Minibinder variants against a TIGR00725 family protein

A phenylalanine on a strand of the target, a bacterial TIGR00725 family protein, lay where a helix and a strand of a 79-residue minibinder both met its surface. Hydrophobic side chains surrounded it, with arginines and a lysine nearby.

Target sequence: MPNVARRKWKIGVMGSASGPTIRDPRARRLAFDLGRAIAGAGCICVTGACPGLPDRAAAGARRAGGFVFGVSPAFSLREHLEIYGSPVSQYDMLLFSGMGLMERDIVNIRSADGIVVVGGGMGTLNEFTVAFEEQKPVGVLTGTGGISDHVEEILAFCRRSAPPDRLLLDSDPRRLVRRLLAVVRRFSPPVRESDIGGEKEESLRMRFEAKSRLQQRRHKQRVGRTTERESR

Starting binder sequence: MSDLLDLASKALASLFSSLSPDDRADHVDIVELEDGDLKIVLYNKNGRALDSVVLRKAGKPEVIVLRNGKPGPGFRFIA

Structure prediction before any mutation:
């Protein structure tokens, strides 16, 4: 049993960020309902912070009051918005990895306790492949087009199979999340005591507050859109 | 409001980018602390905890940075 803290399970959503599937009303509705189901189950919704179906799932999770976390390929918010054209409105927190699209997927997948695939083209196939080879519990929301409707055929071409408790196919978002979470709960490691912190937080807080005041003065001297910002 | 998001994201990016090549972050975990705050912990591929960020949303919103892999101090931004 954990000594101090409770783990929040993370369900990653991987899917179409471009192409015709992201405009399909059915796929969009199913992705949104998936996000609602993830949040409704008490899970954190994780995405690659990309447009399309993952953003629809982020929107659903946010609508249901869930915590939404994203792993961006960008180095910064500016690059996220301007180079990648990626959304921010659904997210409580973003990790700006600076790793680019494909390399960021590794961090995203390894950070999730379970993965759900929706729609998808080549990038989503790459994400599915990484999740499968990492032996992550994978759910596939069928009826969303793209590789999501062909996962078993893809595995057959590759002469691979998955245990029934590692690859779950379902067309119903709520049922898929319930089934996936049951698998996730069986494989979740305990939280280590060393990761929780404690007495150090108070000491560091005092040092940080002194440093924050210095940064606030420097912001006032530099032209920034947030000149009175940290005092709001 | 996105002020807390901006602060937390900047802190997390700074920690992620500052990790040495030998101890590169491989994944994160998110842990709910006893008082309901969230701790985001960076891990290397061997499961060793690196640096972390604590997000305090209740009461006075804060982002606390902890540098667990090296002796350098953590810090937090007060929104």
């Amino acid at each position: 049993m954990p000594n101090v803290a409770r783990r929040k399970w993370k369900i990653g959503v991987m899917g179409s960020a471009s192409g015709p599937t992201i405009r399909d009303p059915r796929a969009r509705r199913l992705a949104f309902d998936l996000g609602r189901a993830i949040a409704g189950a008490g899970c954190i919704c994780v995405t690659g912070a990309c447009p399309g179906l993952p953003d629809r799932a982020a929107a659903g999770a946010r609508r249901a009051g869930g915590f939404v976390f994203g792993v961006s390929p960008a180095f910064s918010l500016r690059e996220h918005l301007e180079i990648y054209g990626s959304p921010v409105s659904q997210y409580d927190m973003l990790l700006f990895s600076g790793m680019g699209l494909m390399e960021r997927d590794i961090v995203n997948i390894r950070s999730a306790d379970g993965i759900v695939v929706v729609g998808g083209g080549m990038g989503t196939l790459n994400e599915f492949t990484v999740a499968f080879e990492e032996q992550k519990p994978v759910g596939v929301l069928t009826g969303t087009g793209g590789i999501s409707d062909h996962v078993e055929e893809i595995l057959a071409f590759c002469r691979r199979s998955a245990p029934p408790d590692r690859l779950l196919l379902d067309s119903d978002p709520r049922r898929l999340v319930r089934r996936l979470l049951a698998v996730v709960r069986r494989f979740s490691p305990p939280v280590r005591e060393s990761d929780i912190g404690g007495e150090k937080e108070e000491s560091l807080r005092m040092r940080f507050e002194a440093k924050s005041r210095l940064q606030q003065r420097r912001h006032k001297q530099r032209v920034g859109r947030t000149t009175e910002r940290e005092s709001r | 409001m996105s002020d807390l998001l901006d602060l937390a994201s900047k802190a997390l990016a700074s920690l992620f980018s500052s990790l040495s090549p030998d101890d590169r972050a491989d994944h994160v975990d998110i842990v709910e602390l006893e008082d309901g705050d969230l701790k985001i912990v960076l891990y290397n591929k061997n499961g060793r905890a690196l640096d972390s960020v604590v997000l305090r949303k209740a009461g006075k919103p804060e982002v606390i940075v902890l540098r667990n892999g090296k002796p350098g101090p953590g810090f937090r931004f007060i929104a």

That residue was target Phe69. Each design was made from, and compared with, the best so far, called the template. All structures and binding outcomes were predicted by a model that scored the interface; none was measured.

Design 1. Leu5Trp and Phe16Leu altered the binder helix, where Leu5 had rested against target Asp92 and Met93, and Phe16 against Leu95, Ser97, Met99 and Val107. The design ranked worse and was dropped. The model could not place it reliably, so crowding by tryptophan and lost aromatic packing remained only possible explanations.

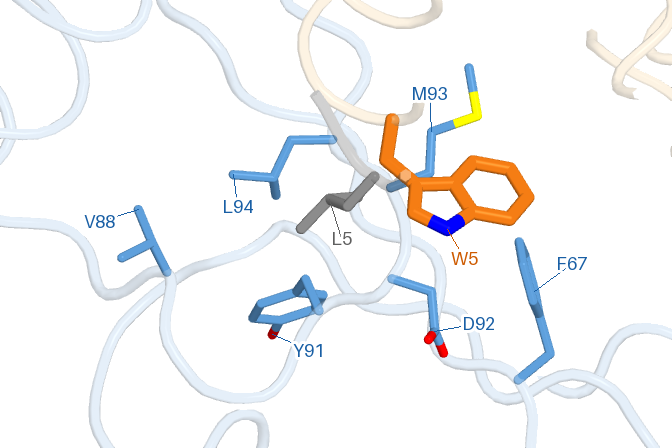
Binder Leu5Trp near target Asp92, Met93 and Leu94, with the old side chain gray, the new one orange and target residues blue. In every panel, a dashed line is a polar contact in that particular model; the text follows the consensus of the predictions, so the two can differ.

Design 2. Leu55Met and Leu66His replaced binder strand residues that had touched target Phe67 and Glu201, respectively. Predicted binding was essentially unchanged, and the template stayed. Met55 still met Phe67, suggesting that either hydrophobic side chain served, while His66 had no lasting partner.

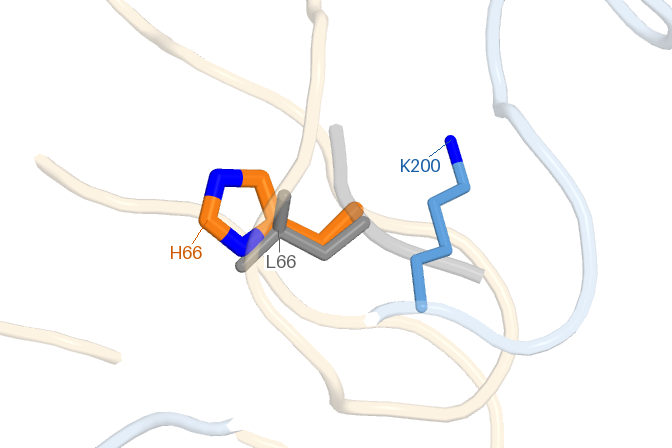
Binder Leu66His near target Lys200, with the old binder overlaid on the new pose.

Design 3. Gly74Asp and Phe75Glu put two acids at binder loop positions that had made no stable contact with the target. The design ranked better and became the template. The binder shifted, but neither new residue engaged the target, so the contacts did not explain the gain.

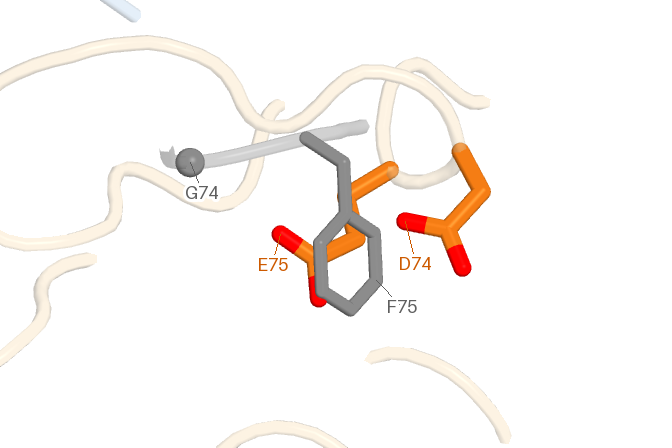
Binder Gly74Asp and Phe75Glu, with the old binder overlaid on the new pose and no target residue near enough to draw.

Design 4. Asp26Glu and Lys39Arg lengthened two charged strand residues. Binder Asp26 had formed a salt bridge with target Arg110, and Lys39 had hydrogen-bonded to the backbone of target Asp195 and Gly197. The pair was computed to be unfavorable and was discarded. Glu26 kept the bridge, while Arg39 turned to target Ile196 and Glu201. Its new ion pair may not have repaid the lost hydrogen bonds, though neither mutation was tested alone.

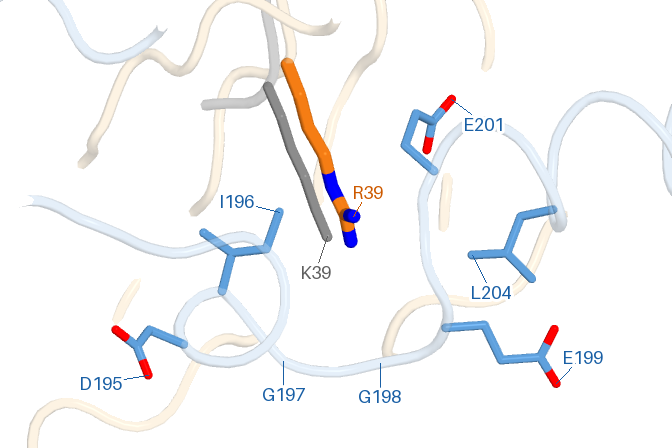
Binder Lys39Arg beside target Asp195, Ile196, Gly197 and Glu201.

Design 5. Glu34Asp shortened a binder loop residue that had grazed target Asn3, and Ile64Val trimmed a strand residue without a steady partner. The design ranked level with the template, which was retained. Asp34 made backbone hydrogen bonds with target Val4, and Val64 stayed unengaged. Such bonds near a chain end may do little more than replace bonds to water.

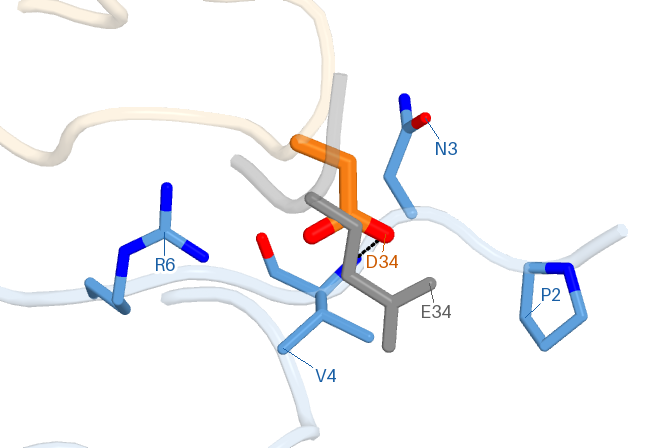
Binder Glu34Asp near target Asn3 and Val4, with the old binder superimposed on the new pose.

Design 6. Ile30Trp alone enlarged a residue of the binder's first strand that had nestled against target Lys10, Ile44 and Phe69. Predicted binding was reduced, and isoleucine was kept. Tryptophan reached the same partners, but the binder moved and its Tyr43 lost a hydrogen bond to target Ser194. The indole was probably too bulky for this spot.

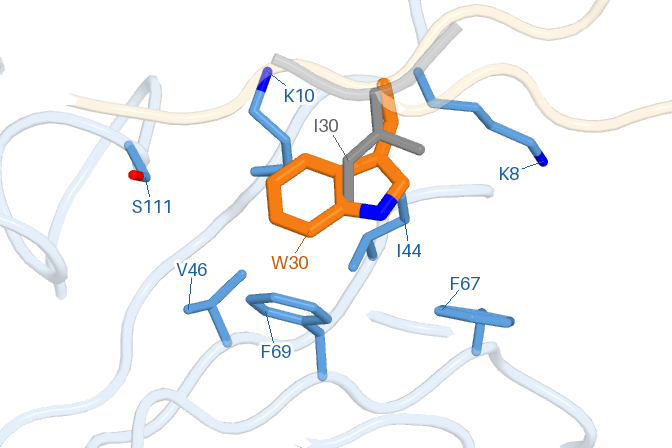
Binder Ile30Trp among target Lys10, Ile44 and Phe69.

Design 7. Leu5Asn changed a helix residue that by now only brushed target Leu94 and Phe96, and Ile40Phe changed a second-strand residue lying against target Met93. The design ranked far better and became the template. Asn5 hydrogen-bonded to the backbone of target Asp92, Phe40 spanned target Phe67, Phe69 and Met93, and binder Ala8 and Leu12 also closed onto Met93. The ring plausibly filled out a hydrophobic cluster while the amide secured its edge, but their contributions could not be separated.

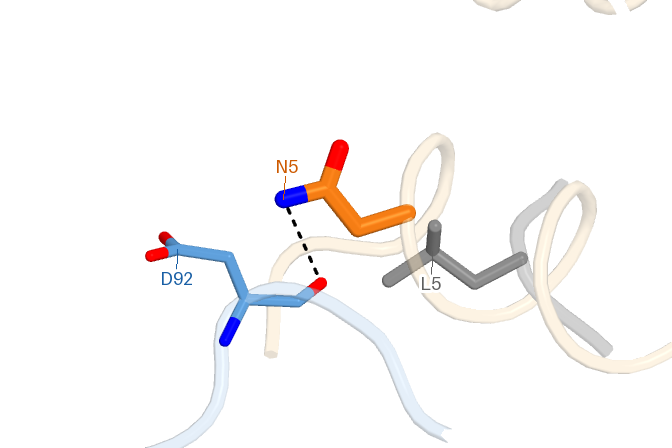
Binder Leu5Asn beside target Asp92, with the old binder overlaid on the new pose.

Design 8. Ala13Ser added a hydroxyl to a binder helix residue that had touched target Phe96. This single mutation was computed to be favorable and was carried forward. Serine preserved the packing and hydrogen-bonded to the Phe96 backbone, probably because it was small enough to reach the main chain without crowding the ring.

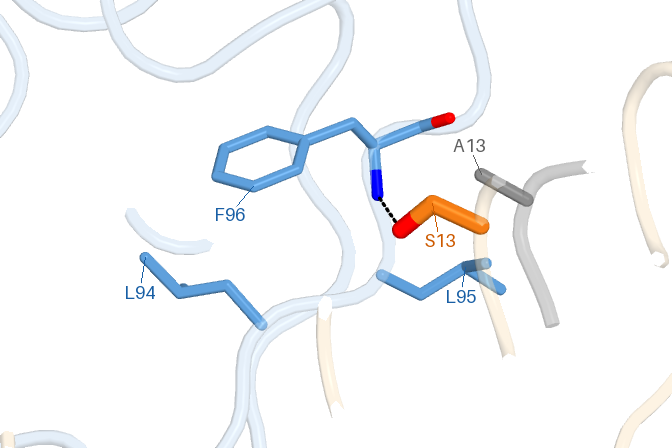
Binder Ala13Ser beside target Leu94, Leu95 and Phe96.

Design 9. Asp6Lys reversed a helix charge with no steady target partner, and Tyr43Met replaced a strand residue that had leaned on target Arg192 and hydrogen-bonded to Asp195. Predicted binding was improved, and both mutations entered the template. Neither new side chain held on to the target. Binder Val28 regained target Phe69, while binder Phe16 lost target Val107. This reseating may have helped, but the contacts gave no clear cause.

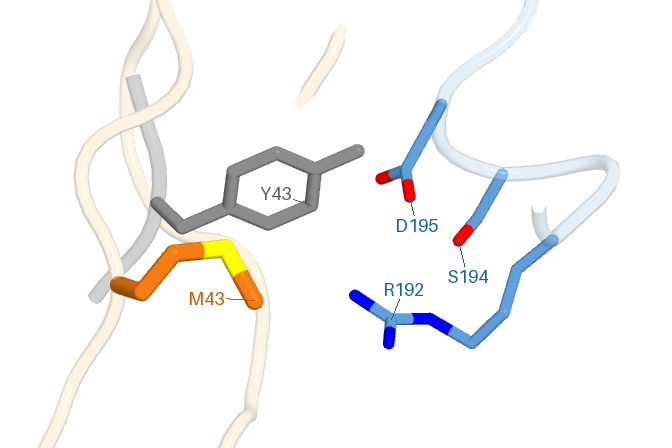
Binder Tyr43Met near target Arg192, Ser194 and Asp195.

Design 10. Val28Ile was paired with Gly59Arg. Binder Val28, on the first strand, had touched target Phe69 and bonded through its backbone to Ser111; Gly59 had sat unengaged in a loop. The design was inferior by the score and was set aside. Ile28 kept both contacts and added target Leu95, while Arg59 approached target Arg205. Charge repulsion could have been responsible, as could the extra bulk at position 28.

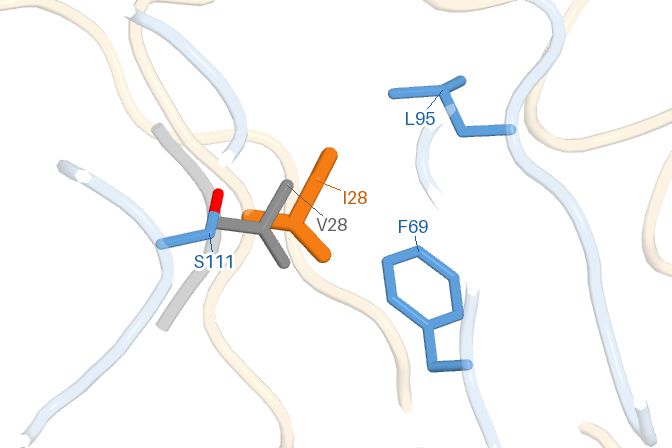
Binder Val28Ile among target Phe69, Leu95 and Ser111.

Design 11. Ala8Trp enlarged a helix residue that had rested on target Met93, and Gly59Lys charged the same free loop position. The design ranked worse, leaving the template in place. Trp8 reached target Phe67 as well as Met93, but binder Asn5 lost its hydrogen bond to target Asp92; Lys59 found no partner. The large ring may have displaced the helix, although a cost from replacing Gly59 was not excluded.

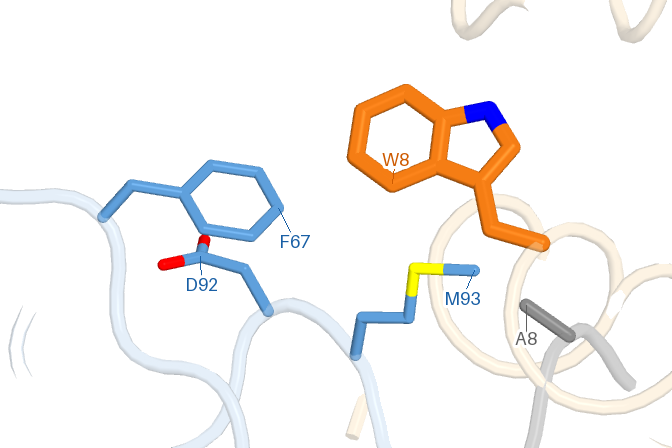
Binder Ala8Trp near target Phe67, Asp92 and Met93.

Design 12. Leu33Phe altered a strand residue in glancing contact with target Val4, Ala5 and Glu201, and Glu75His altered a loop residue with no stable contact. The pair was computed to be neutral and was not adopted. Phe33 lay against target Asn3, Ala5, Glu199 and Lys200, while His75 remained free. Those largely polar neighbors probably offered an aromatic ring little reward.

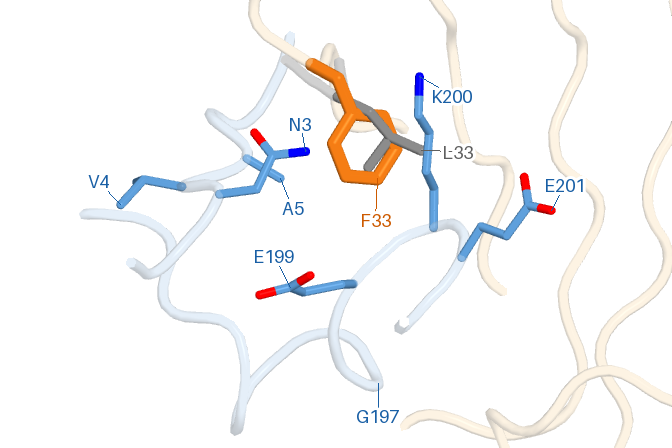
Binder Leu33Phe among target Asn3, Ala5, Glu199 and Lys200.

Design 13. Val28Lys replaced the binder valine facing target Phe69 and Ser111, and Glu34Met replaced a loop residue then bonded backbone to backbone with target Val4. Predicted binding was greatly reduced, and neither was kept. Lys28 only skimmed target Arg110 and Ser111, binder His27 lost both of these partners, and Met34 let go of Val4. A charge beside the hydrophobic patch likely unsettled the strand, though Met34 may have contributed.

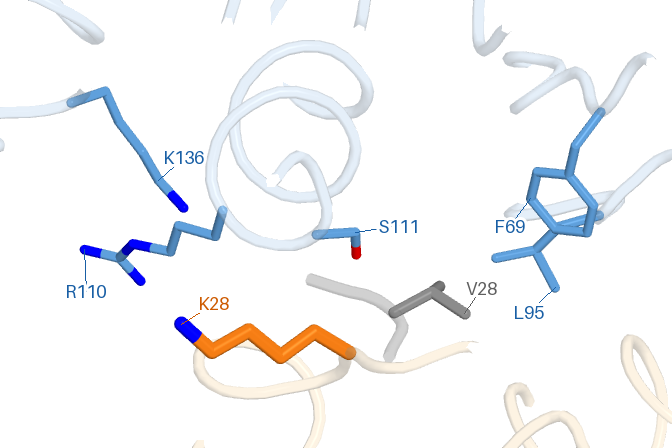
Binder Val28Lys near target Phe69, Arg110 and Ser111.

Design 14. Val28Ser changed the same valine, and Lys39Phe changed a strand residue now in only faint contact with target Ile196. The design was far inferior by the score, so the template stood. The binder took a different pose, with Ser28 keeping its backbone bond to target Ser111 but losing Phe69, and Phe39 meeting target Leu204 and Arg207. Lost hydrophobic packing at position 28 was a plausible cause, as was the new ring favoring another placement.

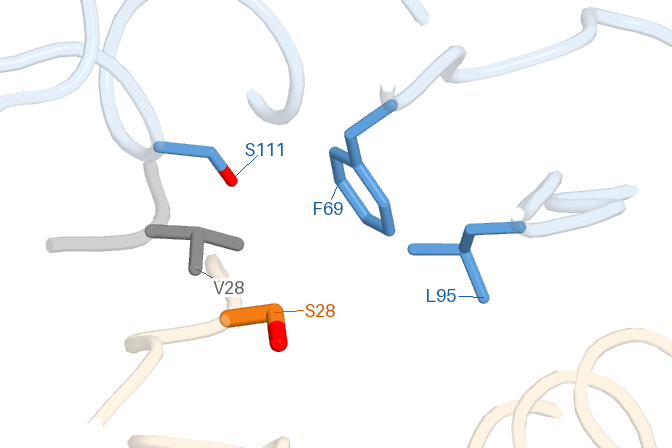
Binder Val28Ser among target Phe69, Leu95 and Ser111.

Design 15. Arg56Gln neutralized a strand residue that had paired with target Glu201 while lying near Arg205, and Phe77Tyr modified a loop residue without a stable partner. The design ranked about the same and did not replace the template. Gln56 merely brushed target Phe208, and Tyr77 stayed free. Losing an attraction and a repulsion together may have cancelled out.

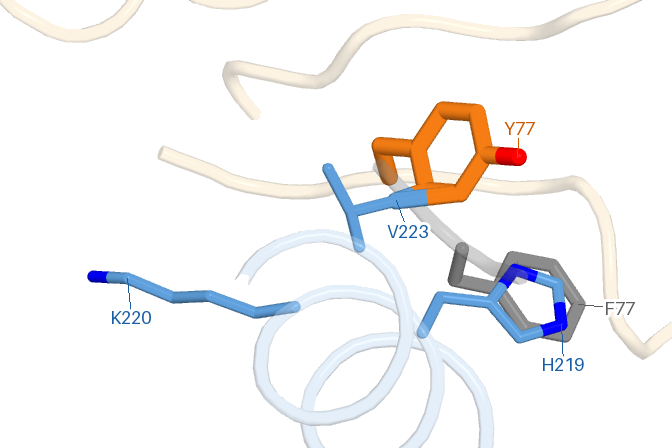
Binder Phe77Tyr near target His219, Lys220 and Val223, with the old binder superimposed on the new pose.

Design 9 was the best overall, ranking far better than the start with a confidently predicted interface. It carried Leu5Asn, Asp6Lys, Ala13Ser, Ile40Phe, Tyr43Met, Gly74Asp and Phe75Glu.

Final binder sequence: MSDLNKLASKALSSLFSSLSPDDRADHVDIVELEDGDLKFVLMNKNGRALDSVVLRKAGKPEVIVLRNGKPGPDERFIA

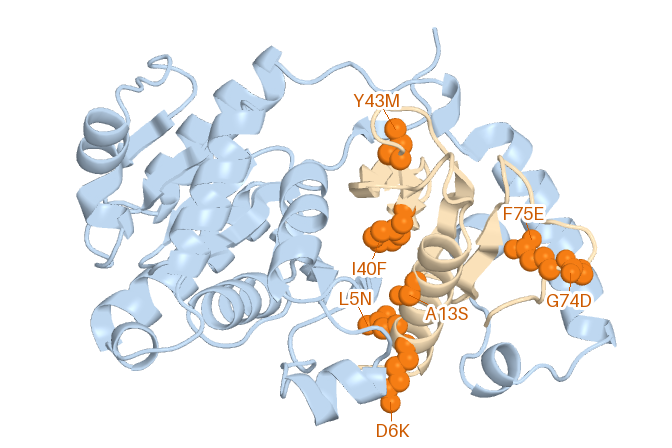
The final complex, with the target pale blue, the binder pale orange and side chains differing from the start as orange spheres.

The predictions favored a binder that covered target Phe67, Phe69, Met93 and Leu95 with fitted hydrophobic side chains: aromatic Phe16 and Phe40, aliphatic Leu12, Val28, Leu38 and Leu55, and small Ala8, with Ile30 alongside on target Lys10 and Ile44. Short polar helix residues, Asn5, Ser9 and Ser13, bonded to the target backbone at Asp92, Leu94 and Phe96. The binder's first strand supplied backbone hydrogen bonds and two acids, Asp26 for target Arg110 and Asp29 for Arg7 and Lys10.

The predictions disfavored tryptophan at binder position 30. On the weaker evidence of paired mutations, they also disfavored tryptophan at 5 or 8, a charged or polar residue at 28, and a basic residue at 59. Extra contacts at the polar rim brought no dependable gain in predicted binding.